# Building a nanobody interface on a helical, mixed-charge surface

The target is an FeS cluster biogenesis domain-containing protein from bacteria. The site is mostly helical, and it poses a mixed problem. Greasy side chains lie close to acidic and basic ones, so a binder has to bury nonpolar surface without leaving charges unanswered. The binder is a nanobody, which meets the target mainly through its three loops, CDR1, CDR2 and CDR3.

Every structure here is modelled, and each verdict comes from predicted interface quality, not from a measured affinity.

Target sequence: MDLKTLKAVTKALAVEYEGETLHLHYRPGAFTPELEDSIASAGESEIKTMPFRVMLVTLIDSWDLYDKPASEGGKVLPIDVDTLSLVPSSLLIALSRAIAEDSQPDPPSETGSFGS

Starting nanobody sequence: EVQLVESGGGLVQAGGSLRLSCAASGSTSFSFYMRWYRQAPGKQRELVASIGIGGSTDYVDSVKGRFTISRDNAENTLYLQMNSLKPEDTAVYYCWDLIFGDKISAYWGQGTQVTVSS

Structure prediction before any mutation:
């Protein structure tokens, strides 16, 4: 097992937004302490969206977010900071939250009890 | 608006233990990155410990091996287990939380006093 492979492995995630479902694949191994620290530092003052857009571009591998309905000839939007600057802030938050929640470690077993 | 409420502070003998808790109020808030700070009388507020959503932790050197930061995502609660307490740990302890809610913002708790007697 090597670090390059760990960072490249993808995981599917379904994100609920405004009654619809966005399907994406993201790279859990790209969610590093350095990335978390960069976002935490951005939150010590006025919050800007750029750090979170960079986070999403770093983590998301693919998605089914279209510029318009696929039935109307819509195309999947590219995953880059410029595209993410044009989506609603509430969608940026929803994406960021869903990936962060899915990246949390499993909760520990019930505290202090094995029947003894 | 989100409020952070600390609890678990108090007076304890040197060598003793305390467990601090910090609960975030707010119906739809998600805690992304959480920290404990402390401020002793006449000193600047200093970072004590931090925990990311992936469970990665970091500590100031003076508390390593004695303090453990943890989070309970189901209860949206932050903890600081403080063991082998020393008089120099006496301070007001503050929680800090970068929260995804209606907006992304950092919040401070009002603090809880920890006093360690010799």
């Amino acid at each position: 097992m090597d670090l390059k492979t760990l960072k490249a492995v993808t995981k599917a995630l379904a994100v609920e937004y405004e009654g619809e479902t966005l399907h994406l694949h993201y790279r859990p191994g790209a969610f590093t302490p350095e990335l978390e620290d960069s976002i935490a530092s951005a939150g010590e003052s006025e919050i800007k969206t750029m750090p979170f857009r960079v986070m999403l571009v770093t983590l998301i591998d693919s998605w089914d977010l279209y510029d318009k309905p696929a039935s109307e000839g819509g195309k999947v939007l590219p995953i880059d900071v410029d595209t993410l600057s044009l989506v609603p802030s509430s969608l940026l938050i929803a994406l960021s939250r869903a990936i962060a929640e899915d990246s949390q470690p499993d909760p520990p077993s019930e505290t202090g009890s094995f029947g003894s | 608006e989100v409020q952070l409420v600390e609890s678990g502070g108090g007076l304890v003998q040197a060598g003793g233990s305390l467990r601090l808790s910090c609960a975030a109020s707010g119906s739809t808030s998600f805690s992304f990155y959480m920290r404990w700070y402390r401020q002793a009388p006449g000193k600047q507020r200093e970072l004590v410990a931090s925990i990311g959503i992936g469970g990665s932790t970091d500590y100031v050197d003076s508390v390593k091996g004695r303090f453990t930061i943890s989070r309970d995502n189901a209860e949206n609660t932050l903890y600081l287990q403080m063991n082998s307490l020393k008089p120099e740990d006496t301070a007001v302890y503050y929680c800090w939380d970068l929260i995804f809610g209606d907006k992304i913002s950092a919040y401070w708790g009002q603090g809880t006093q920890v006093t360690v007697s010799s």

In the starting model, CDR1 lies near the target's Arg97, Ala100 and Glu101, CDR2 reaches Glu36, and CDR3 covers Phe52 and Ile93. Each design below is compared with the parent sequence, meaning the best one so far.

## 1. Phe30→Trp and Gly54→Ile

The first design changes Phe30 in CDR1 and Gly54 in CDR2. Its predicted affinity roughly matches that of the parent sequence, which stays in place. Phe30 packs on the target's Arg97, Ala100, Glu101 and Gln104. Trp30 gives up Gln104 but gains a hydrogen bond to Glu101. Ile54 keeps the backbone hydrogen bond to Glu36 and adds packing on Phe31 and Thr32. The extra contacts bring no clear predicted benefit, and the model doesn't show why.

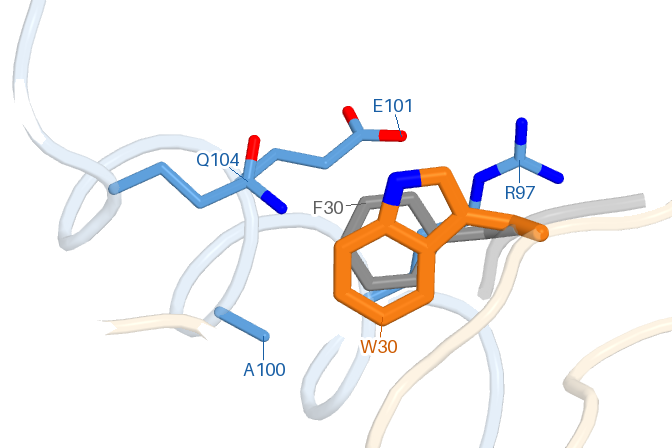
Phe30→Trp in CDR1, with the old side chain in gray, the new one in orange, and the target's Arg97, Ala100, Glu101 and Gln104 in blue. Each close-up shows one of several predicted models, with close polar atoms joined by dashes; the text follows the consensus of the predictions, so the two can differ.

## 2. Ser29→Asp and Ser105→Leu

Here the mutations fall in CDR1 and late CDR3. Against the target, the double mutant is predicted to perform worse than the parent sequence, so neither change is kept. In the parent, Ser29 only grazes the target's Arg97, and Ser105 only grazes Ile47. The new model has no reliable placement, so its contacts can't be read. An acid near Arg97 might have been expected to help, and the contacts don't explain why the design falls short.

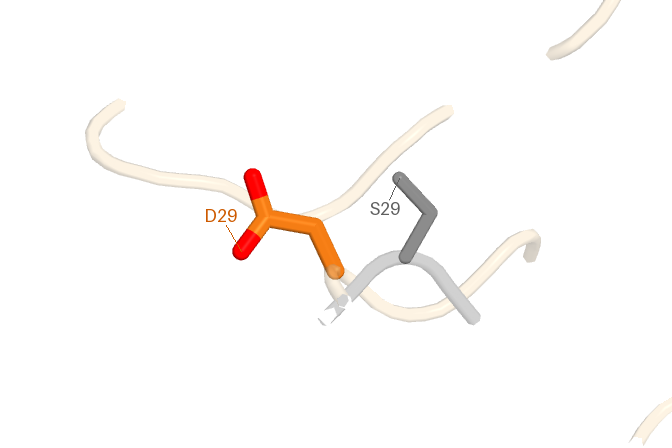
Ser29→Asp in CDR1, with no target residue close enough to be drawn.

## 3. Ile104→Leu and Ser105→Gly

Both mutations sit side by side near the end of CDR3. Predicted affinity stands below that of the parent sequence, and both are dropped. Ile104 packs on the target's Ile47, Phe52 and Ile93, while Ser105 adds little. The mutant has no dependable pose to compare. Leu is as greasy as Ile, so the loss may owe more to the flexibility Gly brings, but the pair can't be separated.

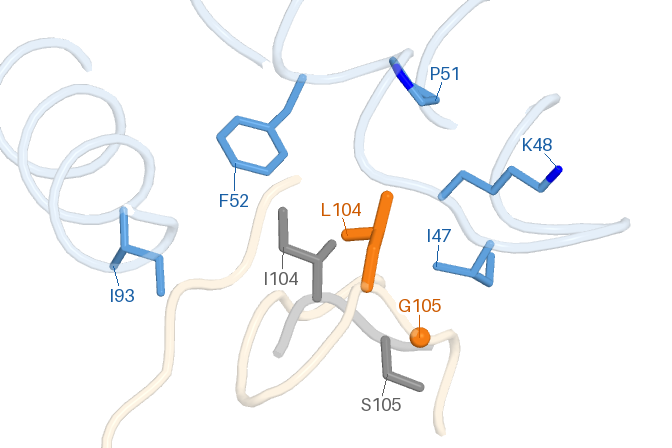
Ile104→Leu and Ser105→Gly in CDR3, near the target's Ile47, Lys48, Pro51, Phe52 and Ile93.

## 4. Phe30→Leu, Tyr33→Arg and Ile104→Leu

This design changes two CDR1 positions and one in CDR3. The predicted binding call is a gain, and all three mutations carry forward into a new parent sequence. Leu30 keeps its packing on the target's Arg97 and Glu101 but loses Ala100 and Gln104. Arg33 replaces Tyr33's hydrogen bond to Asp37 with a salt bridge. Leu104 now packs on Ile39 and Pro51. The whole pose shifts: Phe100 gains Ala100, while Ser56 loses its hydrogen bond to Glu36. Arg's positive charge opposite Asp37 is a plausible contributor, though the three changes arrive together.

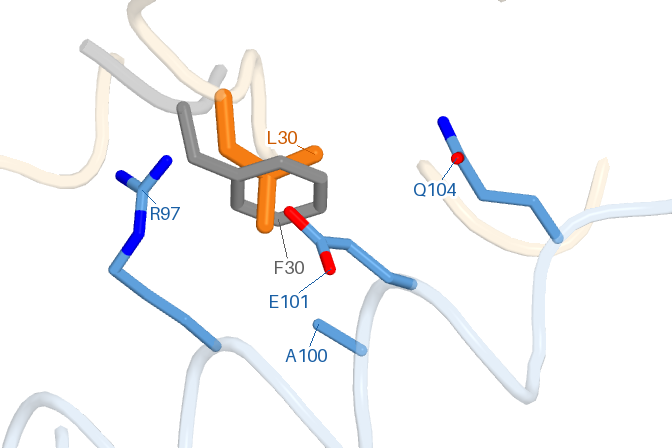
Phe30→Leu in CDR1, with the target's Arg97, Ala100, Glu101 and Gln104.

## 5. Thr28→Ile, Phe32→Leu and Lys103→Tyr

Two CDR1 mutations join one in CDR3. Predicted affinity is sharply decreased relative to the parent sequence, which stands. Thr28 loses its backbone hydrogen bond to the target's Arg97, and Ile28 finds no steady contact in return. Leu32 still packs on Phe31 and Ile39 but no longer on Glu36. Tyr103 stays on Lys48, as Lys103 did. The pose moves, and Arg33 trades its salt bridge with Asp37 for one with Glu36. Leu's smaller side chain probably fills the site less well than Phe's.

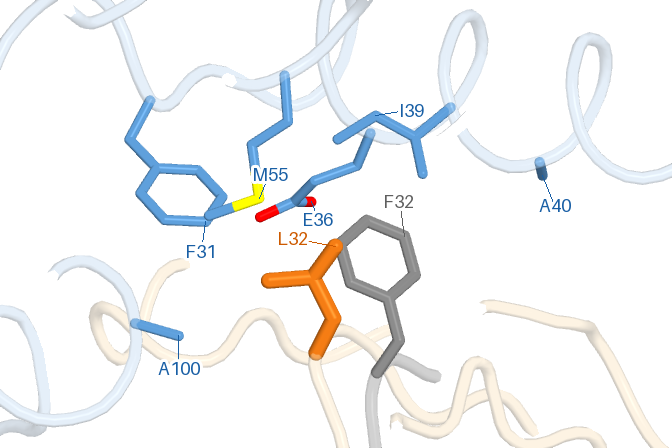
Phe32→Leu in CDR1, with the target's Phe31, Glu36, Ile39, Ala40, Met55 and Ala100.

## 6. Leu30→Trp, Gly54→Tyr and Leu98→Ile

This set puts one mutation in each CDR. Against the target, the triple mutant is predicted to perform far worse than the parent sequence, and nothing is carried over. In the parent, Leu30 packs on the target's Arg97 and Glu101, Gly54 skims Glu36, Ser103 and Pro105, and Leu98 packs on Ala40. The mutant model settles on no trustworthy pose. Trp and Tyr are much larger than the residues they replace, so crowding is a reasonable guess.

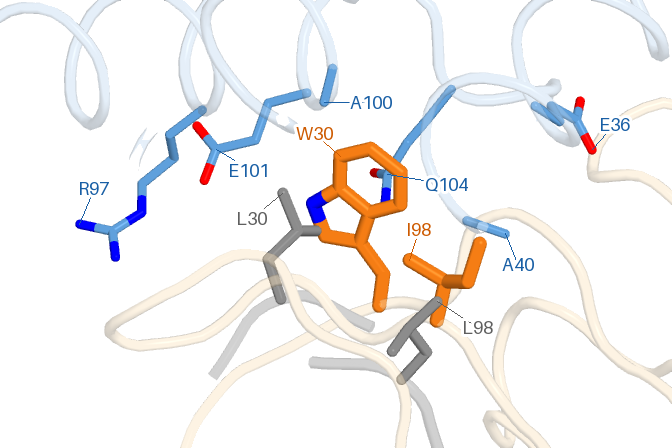
Leu30→Trp and Leu98→Ile, with the target's Glu36, Ala40, Arg97, Ala100, Glu101 and Gln104.

## 7. Leu30→Phe, Ser31→Asn and Lys103→Thr

Phe returns at position 30, alongside a neighboring CDR1 change and one in CDR3. Predicted affinity stands far below that of the parent sequence, which is retained. Phe30 packs on the target's Ala100 and Glu101 but loses Arg97. Position 31 has no steady contact before or after. Thr103 only brushes Lys48 and Phe52, where Lys103 packed on Lys48. The pose also shifts, moving Arg33's salt bridge from Asp37 to Glu36. Thr's shorter side chain likely accounts for the thinner contact at 103.

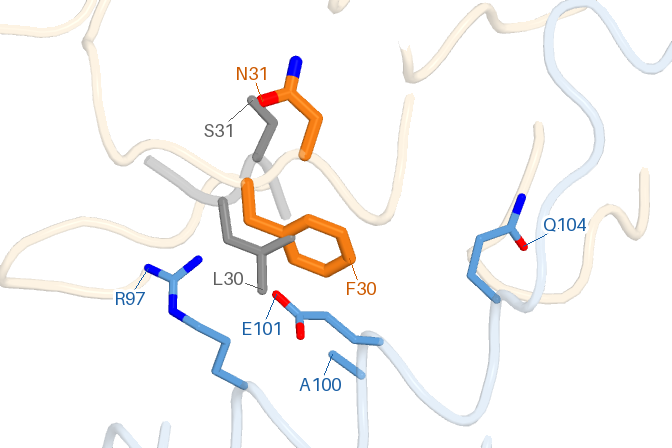
Leu30→Phe and Ser31→Asn in CDR1, with the target's Arg97, Ala100, Glu101 and Gln104.

## 8. Gly52→Ala, Gly101→Pro and Asp102→Ile

Two glycines, one in CDR2 and one in CDR3, change together with Asp102 in CDR3. The predicted binding call is a heavy loss, and the parent sequence remains. Gly52 lies close to the target's Glu36, Gly101 lies near Phe52 and Ile93, and Asp102 forms a salt bridge with Lys48. The mutant's own pose is too uncertain to interpret. Even so, uncharged Ile can't replace that salt bridge, which may be part of the problem.

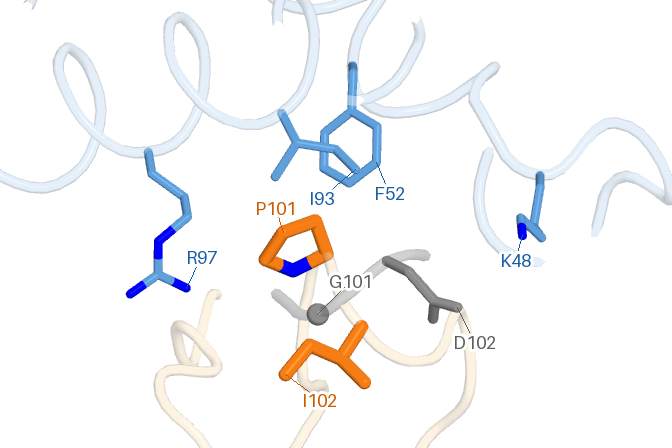
Gly101→Pro and Asp102→Ile, laid onto the earlier design's pose, with the target's Lys48, Phe52, Ile93 and Arg97.

## 9. Phe32→Leu and Gly54→Ser

This pair covers CDR1 and CDR2. Predicted affinity is about matched to the parent sequence, so the parent doesn't change. Leu32 keeps only the target's Phe31, losing Glu36 and Ile39. Ser54 still touches Ser103 and Pro105 lightly, but not Glu36. In CDR3, Phe100 loses Ala100 and Lys103 loses Lys48. On contacts alone this looks like a weaker interface, so they don't explain the level result.

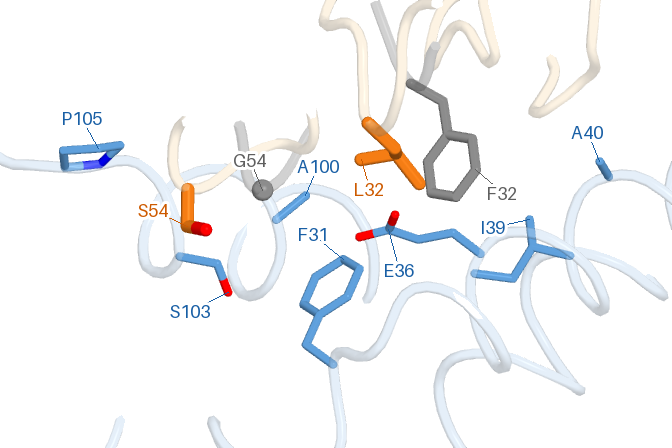
Phe32→Leu and Gly54→Ser, with the target's Phe31, Glu36, Ile39, Ala40, Ala100, Ser103 and Pro105.

## 10. Leu30→Phe and Gly101→Thr

Phe30 appears again, this time with a CDR3 glycine replaced. Against the target, the double mutant is predicted to perform far worse than the parent sequence, and both changes are left behind. Leu30 packs on the target's Arg97 and Glu101, and Gly101 sits lightly against Phe52 and Ile93. No reliable pose emerges for the mutant. Thr adds a side chain where Gly has none, which may crowd the loop, but Phe30 could share the blame.

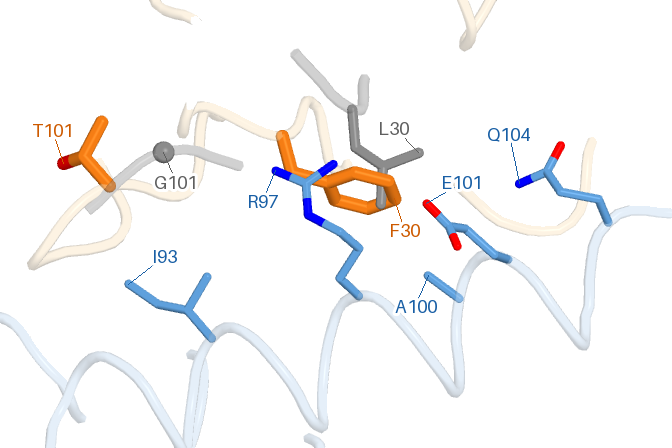
Leu30→Phe and Gly101→Thr, with the target's Ile93, Arg97, Ala100, Glu101 and Gln104.

## 11. Leu30→Asp, Phe32→Ile and Gly52→Tyr

Two CDR1 mutations combine with one in CDR2. Predicted affinity stands far below that of the parent sequence, which continues unchanged. Leu30 packs on the target's Arg97 and Glu101, Phe32 on Phe31, Glu36 and Ile39, and Gly52 merely approaches Glu36. The mutant pose is unresolved. Asp and Ile together remove much of CDR1's greasy surface, a likely reason for the drop.

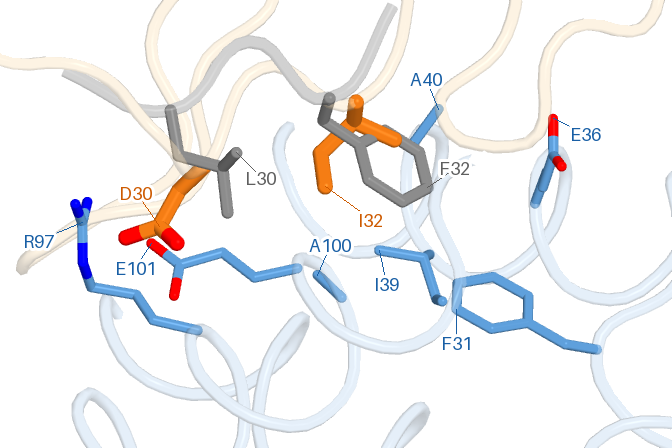
Leu30→Asp and Phe32→Ile, laid onto the earlier design's pose, with the target's Phe31, Glu36, Ile39, Ala40, Arg97, Ala100 and Glu101.

## 12. Thr28→Pro, Ser56→Thr and Asp102→Thr

One mutation falls in each CDR. The predicted binding call is a large loss, and none of the three is adopted. Thr28 makes a backbone hydrogen bond to the target's Arg97, Ser56 lightly meets Glu36, and Asp102 forms a salt bridge with Lys48. The mutant has no pose worth reading. Thr lacks the negative charge that Asp102 offers Lys48, so losing that pairing is one plausible cause among three changes.

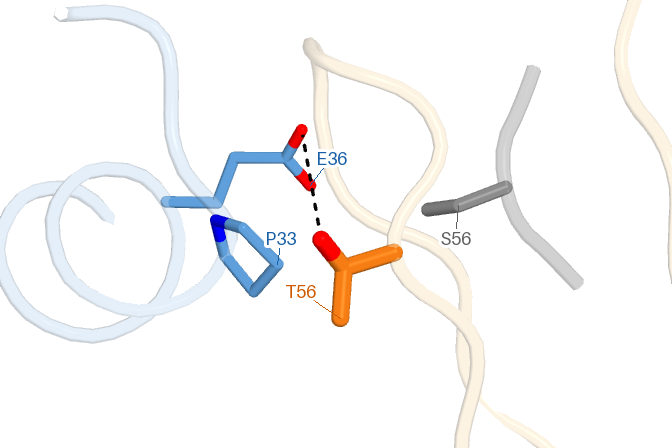
Ser56→Thr in CDR2, with the target's Pro33 and Glu36.

## 13. Phe100→Tyr and Lys103→Arg

Both mutations are in CDR3. Predicted affinity is increased relative to the parent sequence, so Tyr100 and Arg103 join Leu30, Arg33 and Leu104 in a new parent. Phe100 packed on the target's Phe52 and Ala100 and made a backbone hydrogen bond to Arg97. Tyr100 packs on Lys48, Phe52 and Ile93, and its side chain hydrogen-bonds to the backbone of Lys48. Arg103 still packs on Lys48 and adds a side-chain hydrogen bond to the backbone of Gly43. The pose shifts, bringing Phe32 onto Phe52 and Ile53 onto Met55. Tyr probably suits this spot because it is both aromatic and polar.

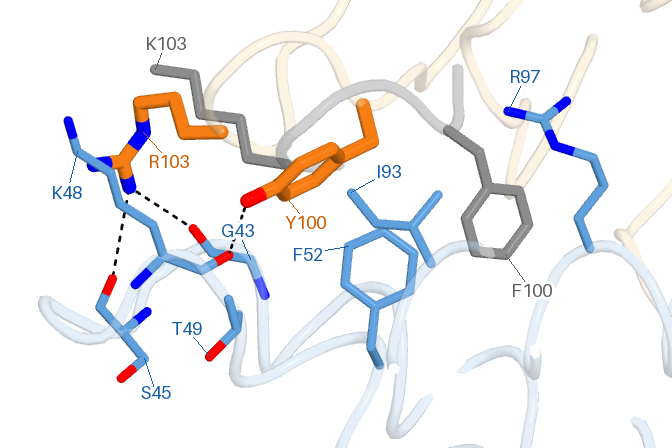
Phe100→Tyr and Lys103→Arg in CDR3, with the target's Gly43, Ser45, Lys48, Thr49, Phe52, Ile93 and Arg97.

## 14. Ser29→Asn, Gly52→Ala and Tyr100→His

This design has one mutation in each CDR. Against the target, it is predicted to perform far worse than the parent sequence, which holds. Ser29 makes a backbone hydrogen bond to the target's Arg97, Gly52 barely reaches Glu36, and Tyr100 packs on Lys48, Phe52 and Ile93. The mutant gives no dependable pose. His is smaller and more polar than Tyr, so it may cover Phe52 and Ile93 less well.

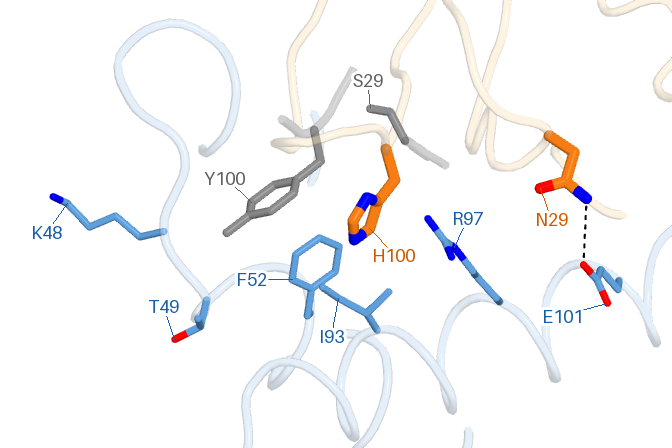
Ser29→Asn and Tyr100→His, with the target's Lys48, Thr49, Phe52, Ile93, Arg97 and Glu101.

## 15. Phe32→Leu, Arg33→Tyr and Tyr100→Ile

Two CDR1 positions and one in CDR3 change. Predicted affinity stands far below that of the parent sequence, and all three are rejected. Leu32 keeps the target's Ile39 and Phe52 but loses Pro51. Tyr33 packs on Ala40 and gives up the salt bridge with Asp37. Ile100 holds Phe52 and Ile93 but loses both its packing on Lys48 and the hydrogen bond to that residue's backbone. As the pose shifts, Thr28's backbone hydrogen bond to Arg97 disappears too. The likely cost is polar: neither Tyr33 nor Ile100 can replace the interaction it removes.

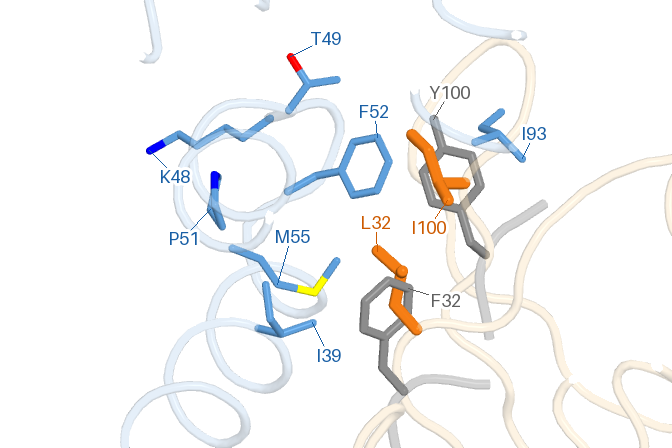
Phe32→Leu and Tyr100→Ile, with the target's Ile39, Lys48, Thr49, Pro51, Phe52, Met55 and Ile93.

## 16. Ile53→Thr, Tyr100→Phe and Arg103→Thr

One CDR2 mutation joins two in CDR3. The predicted binding call is a severe loss, leaving the parent sequence as it was. Ile53 packs on the target's Phe31, Met55 and Ala100, while Tyr100 and Arg103 hydrogen-bond to the backbones of Lys48 and Gly43. The mutant pose can't be trusted. Phe has no hydroxyl with which to keep Tyr100's hydrogen bond, a probable weakness, though not one that can be isolated here.

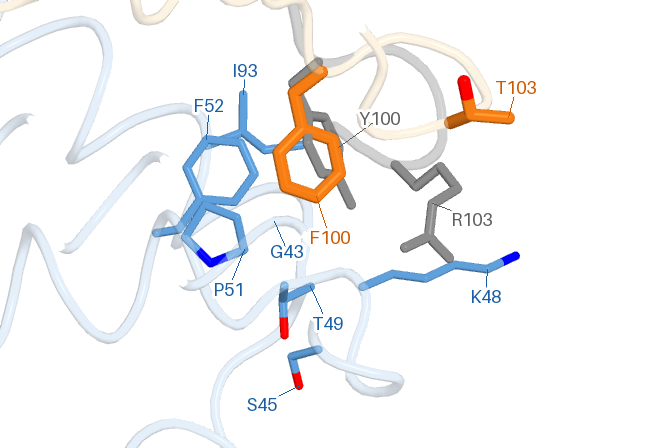
Tyr100→Phe and Arg103→Thr, laid onto the earlier design's pose, with the target's Gly43, Ser45, Lys48, Thr49, Pro51, Phe52 and Ile93.

## 17. Gly52→Thr and Ile53→Arg

These neighbors both sit in CDR2. Predicted affinity is greatly decreased relative to the parent sequence, and neither mutation is kept. Gly52 is only near the target's Glu36, but Ile53 packs on Phe31, Met55 and Ala100. The mutant lacks a reliable pose. Arg53 would place a charge against a largely nonpolar patch, which probably hurts.

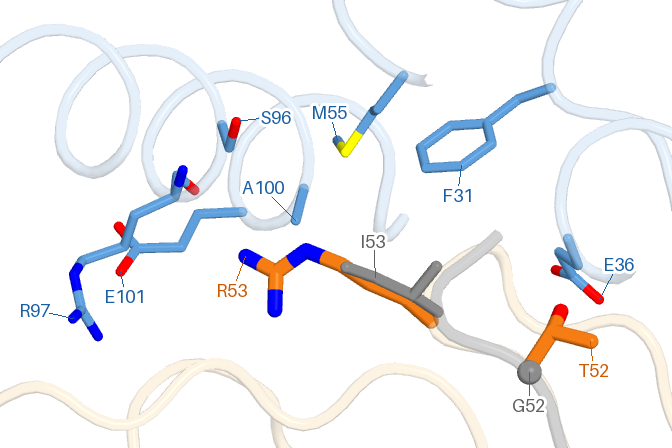
Gly52→Thr and Ile53→Arg, laid onto the earlier design's pose, with the target's Phe31, Glu36, Met55, Ser96, Arg97, Ala100 and Glu101.

## The overall best design

The design from section 13 finishes as the best. It carries Phe30→Leu, Tyr33→Arg, Phe100→Tyr, Lys103→Arg and Ile104→Leu, and is predicted to bind far better than the starting nanobody. Its modelled interface deserves moderate confidence.

Final nanobody sequence: EVQLVESGGGLVQAGGSLRLSCAASGSTSLSFRMRWYRQAPGKQRELVASIGIGGSTDYVDSVKGRFTISRDNAENTLYLQMNSLKPEDTAVYYCWDLIYGDRLSAYWGQGTQVTVSS

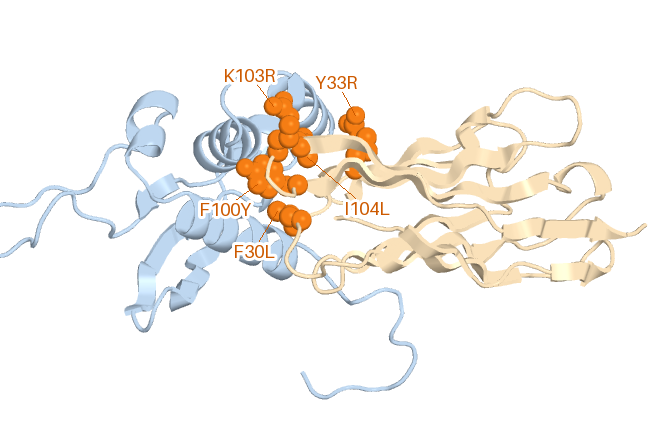
The whole final complex, with the target in pale blue, the binder in pale orange, and the side chains that differ from the start as orange spheres.

## What this target wants from a binder

The predictions favor a greasy core edged with matched polar contacts. In CDR1, Leu30 is the favored choice beside the target's Arg97. Trp was tolerated in the starting background, but Trp, Phe and Asp all came with large losses once Leu was in place, always alongside other mutations. Phe32 is best kept aromatic, though Leu there was once neutral. Position 33 favors Arg, which can pair with Asp37.

In CDR2, Ile53 favors a nonpolar side chain against Phe31, Met55 and Ala100. Gly52 is best left alone, since every design that replaced it fell far behind. Gly54 is more forgiving: Ile and Ser were roughly neutral, and only the design with Tyr did badly.

In CDR3, position 100 favors Tyr, which covers Phe52 and Ile93 while bonding to the backbone of Lys48. Arg103 adds a link to Gly43, and Asp102 is worth keeping opposite Lys48. Leu104 appears in the best design, but it also featured in a weaker one, so its own value is unclear.

What to avoid, on these predictions, is bulk at the loop glycines, charge against the greasy patch, and the loss of a charge that already has a partner. Because every design combined mutations, these remain preferences to test one at a time.